User: Which surface does this nanobody cover on its target, an ArnR1-like winged helix-turn-helix domain-containing protein from a Candidatus Bathyarchaeota archaeon?

Target: MPHQKPSKLELYVEILRSLEKLQSSNILSIQEATNIEQAFLRRAMSFLEAQNLVRRESVQNETFYMTTPRGDRVSRYFTASPQPEQPNENPLNRLA

Starting nanobody: EVQLVESGGGLVQAGGSLRLSCVASGITISNDLMAWYRQPPGNERDWVATILGDATGYADSVKGRFTVSRDNAKNTLYLQMNSLEPEDTATYYCWDLDNDIWGQGTLVTVSS

Structure prediction before any mutation:
Amino acid sequence: MPHQKPSKLELYVEILRSLEKLQSSNILSIQEATNIEQAFLRRAMSFLEAQNLVRRESVQNETFYMTTPRGDRVSRYFTASPQPEQPNENPLNRLA
Amino acid sequence: EVQLVESGGGLVQAGGSLRLSCVASGITISNDLMAWYRQPPGNERDWVATILGDATGYADSVKGRFTVSRDNAKNTLYLQMNSLEPEDTATYYCWDLDNDIWGQGTLVTVSS
């Protein structure tokens, strides 16, 4: 039976979870933790930074990455129940 | 003043296709994590698809048949649904994680 290969979104979430666990990390440590192909990882980090899901700091010419508050929310969405709060909204709330 | 409005639902025969739209107003959704959910009659709301940038993810039951996309110029989220089955019958909702708002839903009925 073929397994479904991870989607790009699933790989992004794995990166965010790894950074959350490591708290901050350079690119090599992220690659070791995720086992993600290097070319994709570089593009993924650029995308995640552009989306304000990760940020970087340079310390003595070494670049470290960490999650932002938005990155933490996205990570929690994918680790929590896939059913967010039910929309029991009164239709009047949408007309205001 | 902020809302998501779904449209495009209706009655379709099994094997058919529909494209749902979710138009956002009062917010810009271009960088938001957006999702489609569905609620079959008498059942709980189920996740269908998520989009963040150009990255997408799908529930196993819809993979290969449904495609989520976004048109940032129109501030609109889409769900292309192909090869529809009676089990796809549900009210479909769009959701914006960043703003934590839901649309009102659009009903899709797939007849055998």

Advisor: It covers a mostly helical face, where target L9, Y12, F47, V74, Y77 and F78 offer nonpolar surface alongside the positive K8, R70 and R73. The binder's CDR loops meet this face, while its framework reaches the target's P82–P84 loop. Numbering is sequential along each chain, not by an antibody scheme. All structures and binding effects here are predictions from modelled interfaces, not measurements.

User: Each round mutates the parent, the best design so far. Is G53K with G57T, both in CDR2, predicted to bind more tightly?

Advisor: No, predicted binding is weaker. The glycines only graze the target, G53 at F47 and G57 at S7 and L9. The variant has no reliable modelled placement, so the cause is unclear.

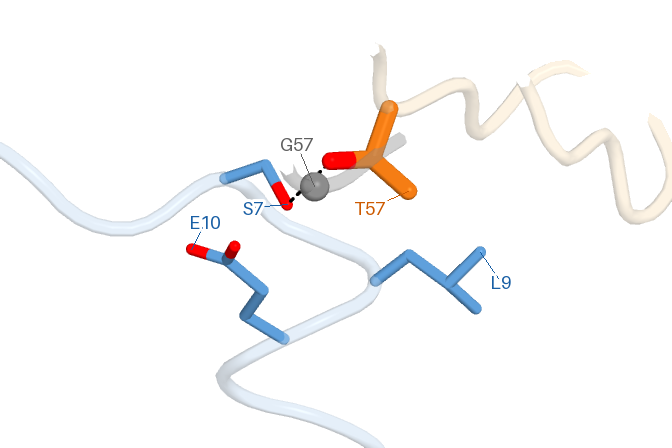
G57T beside target S7, L9 and E10, with the old residue gray, the new one orange and the target's residues blue. Only one of the repeated predictions is pictured each time, with dashes for its possible hydrogen bonds; the text counts only contacts that most of the models share.

User: Is predicted binding lost with N31D and L33K in CDR1?

Advisor: Yes, it declines sharply. N31's backbone hydrogen-bonds to target R70, and L33 lies against target V74, Y77 and F78. No trustworthy arrangement emerges for the variant. A charge in that greasy patch is plausibly costly, though N31D may contribute.

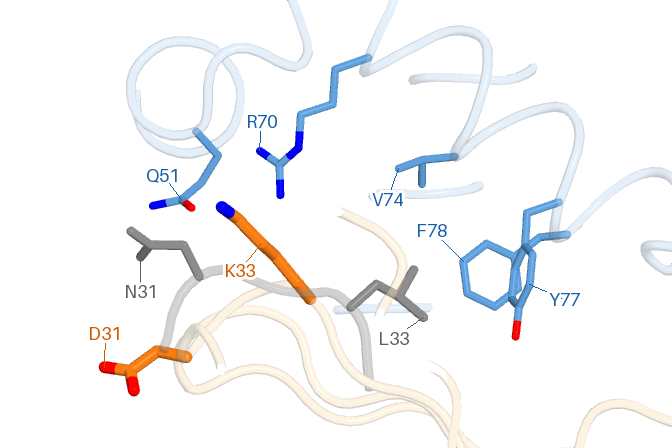
L33K and N31D with target R70, V74, Y77 and F78.

User: Claim: G57D in CDR2 with I101L in CDR3 makes a better predicted binder. Agree or disagree?

Advisor: Agree, it is predicted to bind better, and becomes the parent. D57 rests against target L9, which glycine only brushes, although it also nears the negative target E10. Neither residue at 101 makes lasting contact. The added packing may help, but the mutations are not separated.

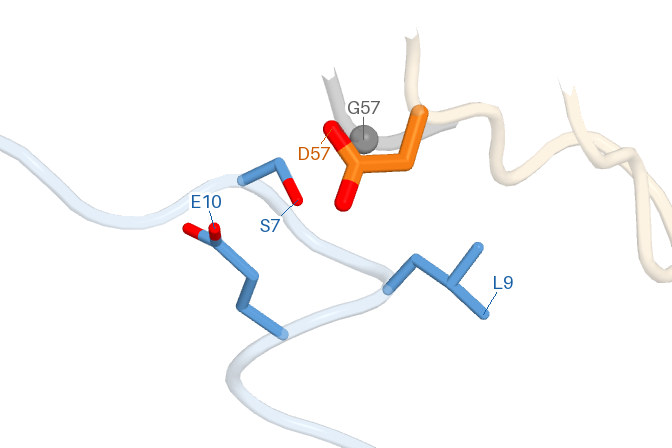
G57D beside target S7, L9 and E10.

User: Do W95V and D98W in CDR3 tighten modelled binding?

Advisor: No, it is far weaker. W95 leans on target Y77, and D98 forms salt bridges with target R70 and R73. The variant cannot be placed with confidence; losing the large ring, the negative charge or both could be responsible.

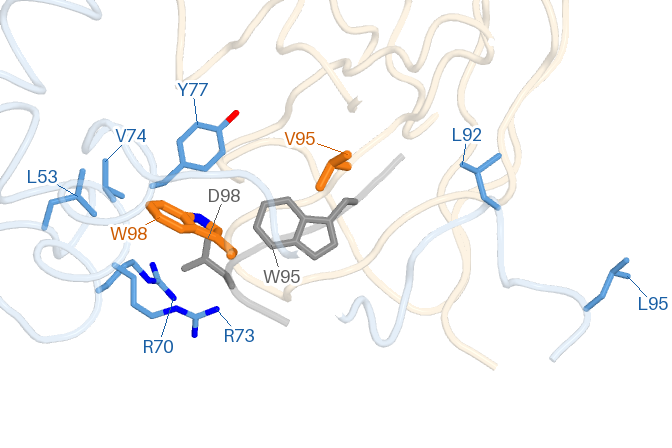
D98W and W95V with target R70, R73 and Y77.

User: Does predicted binding drop with D32T in CDR1 and W95M?

Advisor: Yes, it drops. Either residue at 32 only skims target R70. M95 gives up tryptophan's contact with target Y77 and merely grazes target P87 as the binder repositions, making it the likelier culprit.

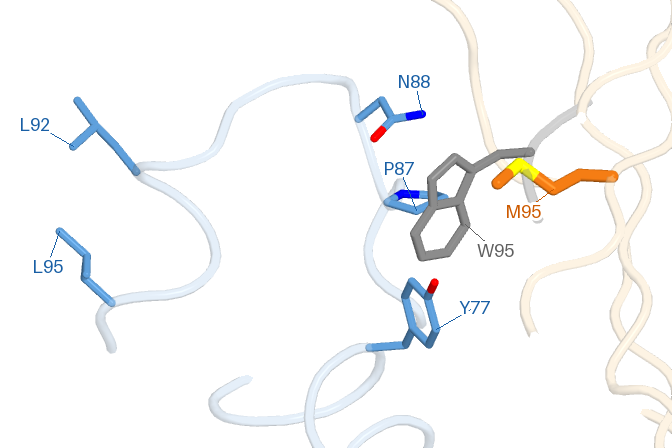
W95M with target Y77 and P87.

User: Claim: A55F in CDR2 with L97E in CDR3 improves predicted binding. Agree?

Advisor: Disagree; it is predicted to bind much worse. A55 nestles against target K8, L9 and Y12, and L97 against target Y77. With no dependable model of the variant complex, crowding at 55 and a charge replacing nonpolar contact at 97 are only guesses.

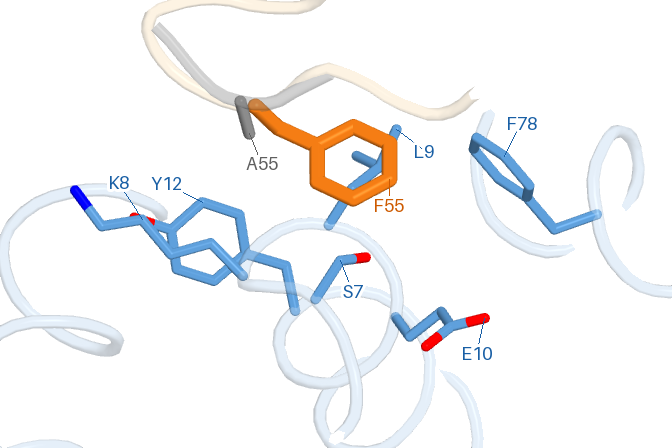
A55F near target K8, L9 and Y12, with the variant laid onto the earlier design's pose.

User: Is G53Y with W95T expected to bind more tightly?

Advisor: No, more weakly. Y53 turns a glancing touch of target F47 into real packing, but T95 keeps no steady contact and the binder moves. Losing the ring beside target Y77 may outweigh the new contact.

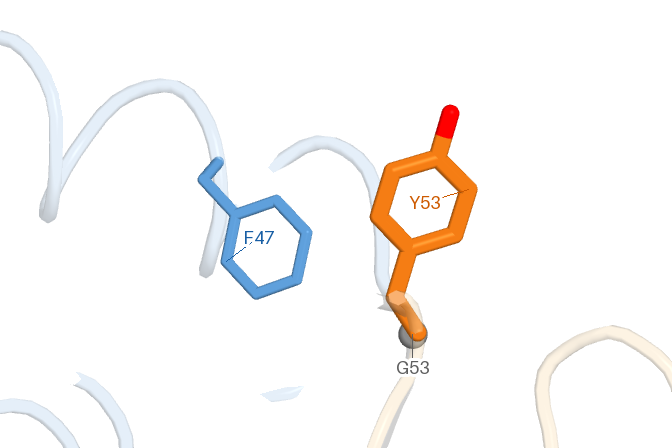
G53Y beside target F47.

User: Does L52V, in CDR2, cost predicted binding?

Advisor: Yes, a great deal. Leucine sits against target L9, whereas valine only brushes target L9, F47, Q51 and R70. The binder reorients, and its D54 loses a salt bridge to target K8. Valine seems too short to anchor this loop.

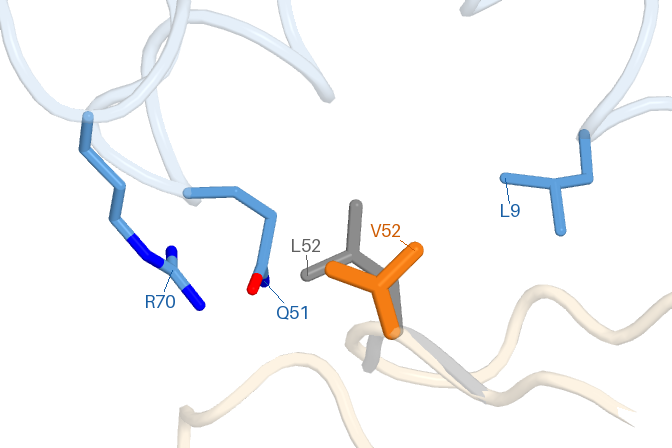
L52V near target L9, Q51 and R70, with the old binder laid onto the new pose.

User: Claim: L97M makes a better predicted binder. Agree?

Advisor: Agree, predicted binding improves, and this is the new parent. Leucine contacts target Y77, while methionine spans target R73, V74 and Y77. Its longer, flexible side chain probably fits along that helix more closely.

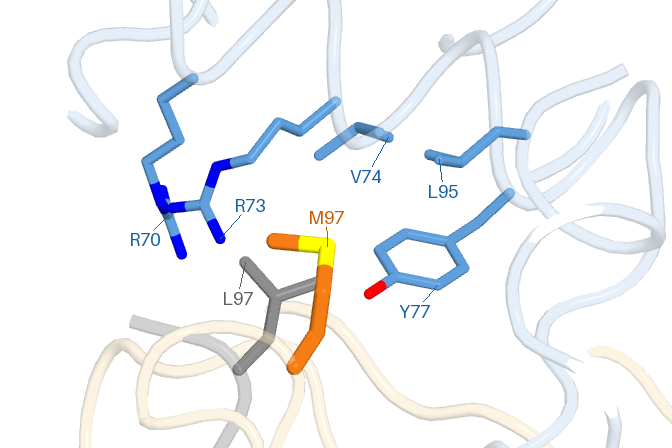
L97M with target R73, V74 and Y77.

User: Do D57F and M97L give tighter modelled binding?

Advisor: No, far weaker. F57 trades contact with target E10 for Y12 and keeps L9. The binder swings: its T50, L52 and A55 leave target L9, and its W47 moves in. L97 retains methionine's neighbours, so beyond undoing the previous round's gain, the pair may suffer from phenylalanine displacing CDR2.

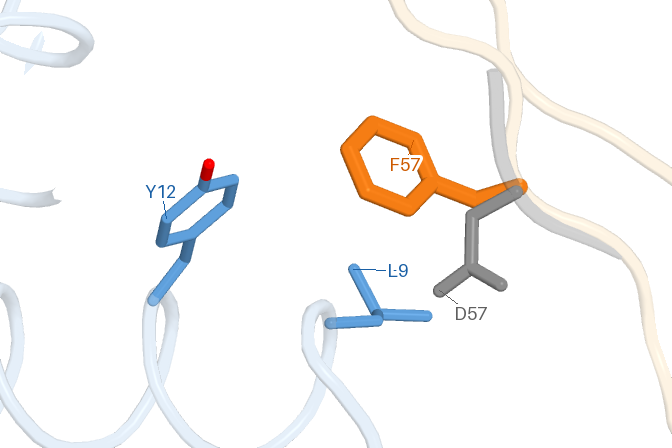
D57F near target L9 and Y12, with the old binder laid onto the new pose.

User: Is predicted binding lost with D54W and T56R in CDR2?

Advisor: Yes, heavily. W54 lies against target K8 and F47 in an altered orientation, but cannot replace aspartate's salt bridge to K8. R56, like threonine, hardly reaches target S7 and L9. The missing charge pair is the likelier cause.

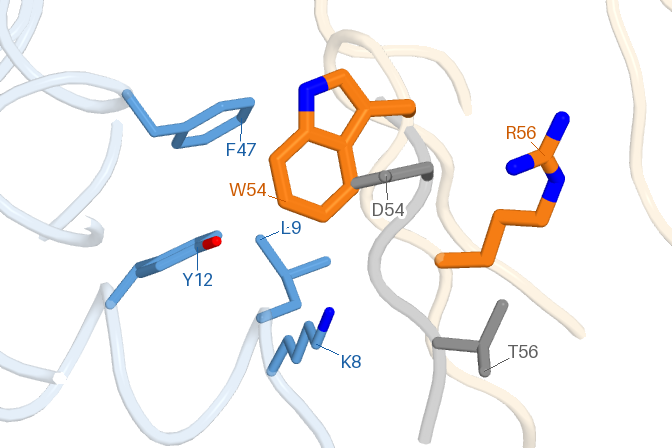
D54W and T56R with target K8, L9, Y12 and F47.

User: Claim: D54W with A55L is a better predicted binder. Agree?

Advisor: Disagree; its predicted binding is far worse. W54 again forfeits the bridge to target K8, touching target F47 instead. L55 adds F47 to alanine's contacts, but the binder moves and its L52 slips from target L9 to Q51. Both D54W variants fare badly, which suggests the aspartate matters.

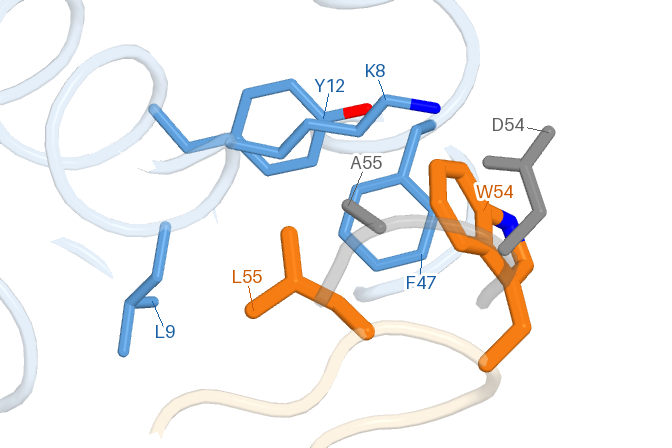
A55L and D54W with target K8, L9, Y12 and F47.

User: Is L33V with L52I predicted to bind more tightly?

Advisor: No, predicted binding weakens. L33 presses on target V74, which the shorter valine scarcely meets. I52 keeps target L9 and adds F47 and V74 as the binder resettles. The looser fit at 33 or the changed branching at 52 could explain it.

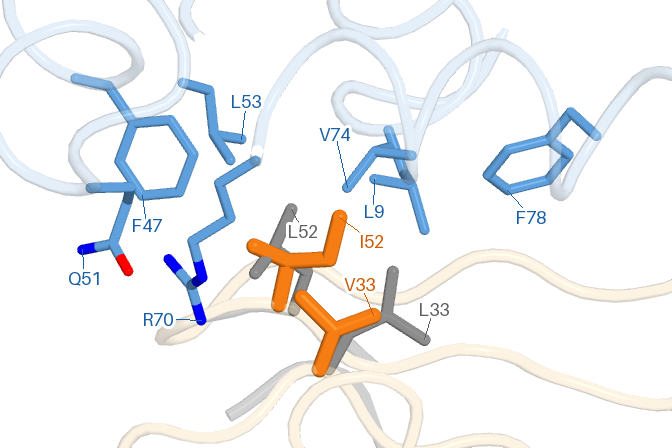
L52I and L33V with target L9, F47 and V74.

User: Does modelled binding fall with L33I and L52F?

Advisor: Yes, steeply. I33 preserves contact with target V74, and F52 extends from target L9 to F47, Q51 and L53. Those contacts do not explain the loss, though the rigid ring may fit poorly.

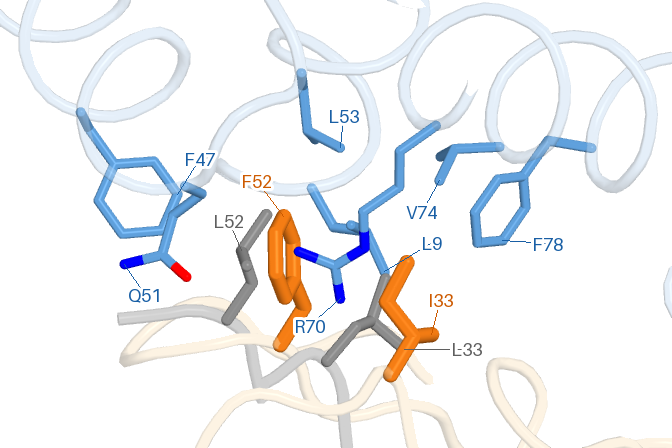
L52F and L33I with target L9, F47, Q51, L53 and V74.

User: Claim: L52M improves predicted binding. Agree?

Advisor: Disagree; it is predicted to bind worse. Methionine keeps target L9 and also reaches target Y12, L53 and V74. Variants with valine, isoleucine, phenylalanine and methionine here all trail the parent, so leucine's shape seems to count for more than extra neighbours.

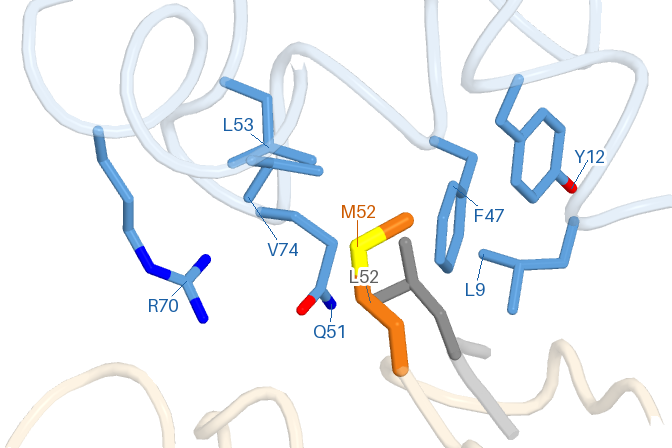
L52M with target L9, Y12, L53 and V74.

User: Does A55I tighten predicted binding?

Advisor: No, it weakens it. Isoleucine keeps alanine's contacts with target K8, L9 and Y12 and adds F47, while binder D57 gains a hydrogen bond to target S7. These gains leave the decline unexplained.

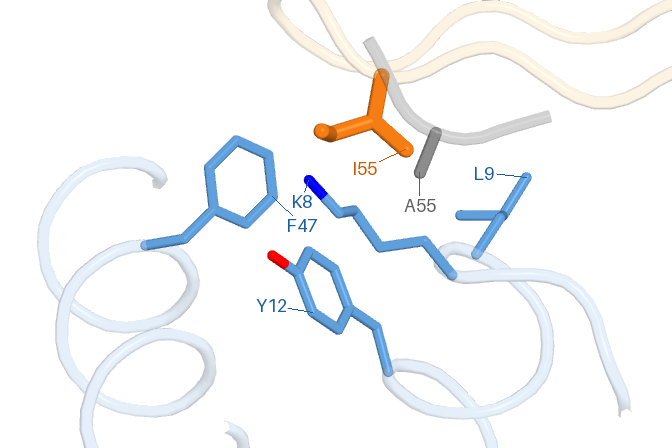
A55I with target K8, L9, Y12 and F47.

User: Is predicted binding lost with T50H in CDR2 and W95F?

Advisor: No, it is gained, and both mutations enter the parent. T50 touches target L9 and F78; histidine keeps those, and both rests against and hydrogen-bonds to target Y77. F95 stays on Y77 and exchanges target P82 for P84 as the binder adjusts. Rings appear to suit this tyrosine, though neither mutation can be credited alone.

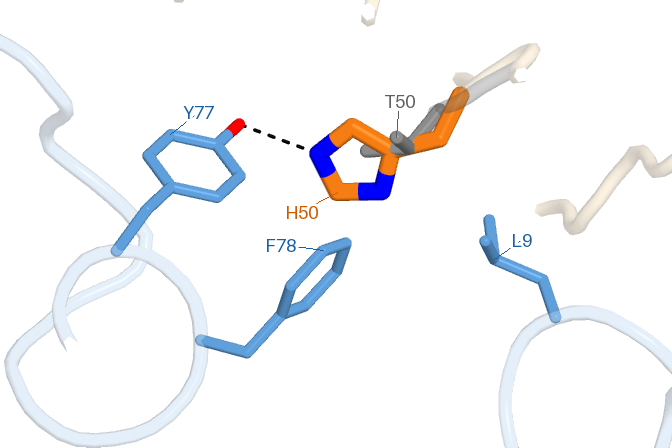
T50H with target L9, Y77 and F78.

User: Claim: D57N with D98S makes a better predicted binder. Agree?

Advisor: Disagree; predicted binding is far worse. N57 stays on target L9 and removes the like charge near target E10. S98, however, loses aspartate's salt bridge to target R70 and backbone hydrogen bond to target R73. The binder tilts, and its L33 leaves target V74. The lost charge at 98 is the more plausible cause.

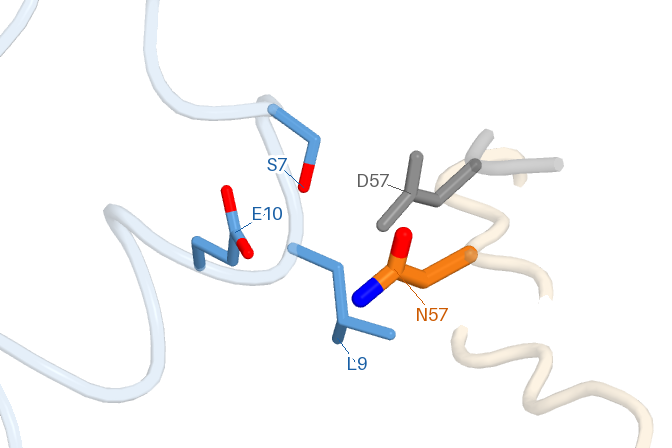
D57N beside target S7, L9 and E10.

User: On the present parent, is A55I expected to bind more tightly?

Advisor: No, predicted binding is essentially unchanged, so the parent stays. Isoleucine adds target K8 and F47 to alanine's L9 and Y12. As the binder shifts, its D57 gains a hydrogen bond to target S7 but its D54 loses the bridge to K8, perhaps cancelling out. A mutation's cost evidently can depend on the parent.

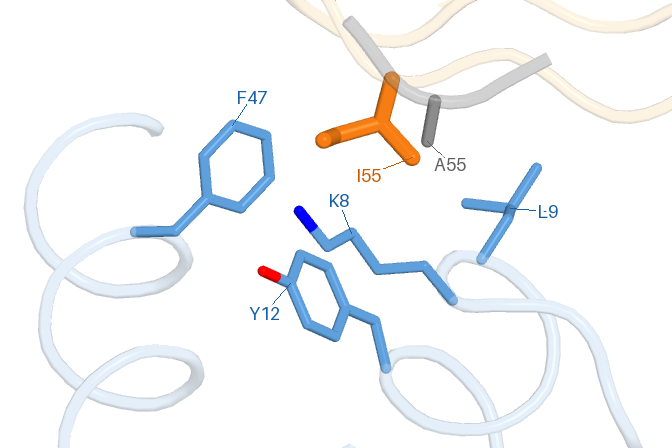
A55I with target K8, L9, Y12 and F47.

User: Which design comes out best overall?

Advisor: The one carrying T50H, G57D, W95F, L97M and I101L. It is predicted to bind far better than the start, with a confidently modelled interface.

Final nanobody: EVQLVESGGGLVQAGGSLRLSCVASGITISNDLMAWYRQPPGNERDWVAHILGDATDYADSVKGRFTVSRDNAKNTLYLQMNSLEPEDTATYYCFDMDNDLWGQGTLVTVSS

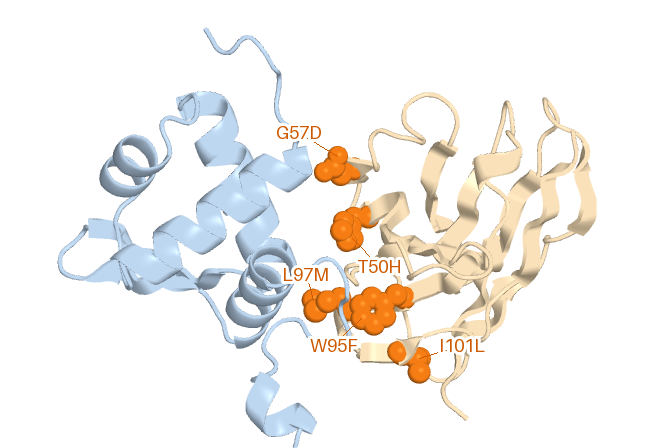
The whole final complex, with the target pale blue, the binder pale orange and side chains that differ from the start as orange spheres.

User: What does this target want from a binder?

Advisor: The predictions favor a close-fitting core around target L9, V74, Y77 and F78. On the binder, that means leucine at 33 and 52, methionine at 97, and histidine at 50 together with an aromatic ring at 95. Framework Y37 and W102 meet the target's proline-containing loop, with Y37 also hydrogen-bonding to target Y77, though neither is varied.

Around that core, they favor aspartate at 54, facing target K8, and at 98, facing target R70 and R73. Aspartate at 57 is tolerated despite nearby target E10, and nothing tried at 55 beats alanine.

They disfavor replacing L52, and, on evidence from paired mutations, putting charges at 33 or 97, dropping the ring at 95, removing either salt bridge, or adding bulky rings at 54, 55 or 57. Touching more of the target does not by itself improve predicted binding.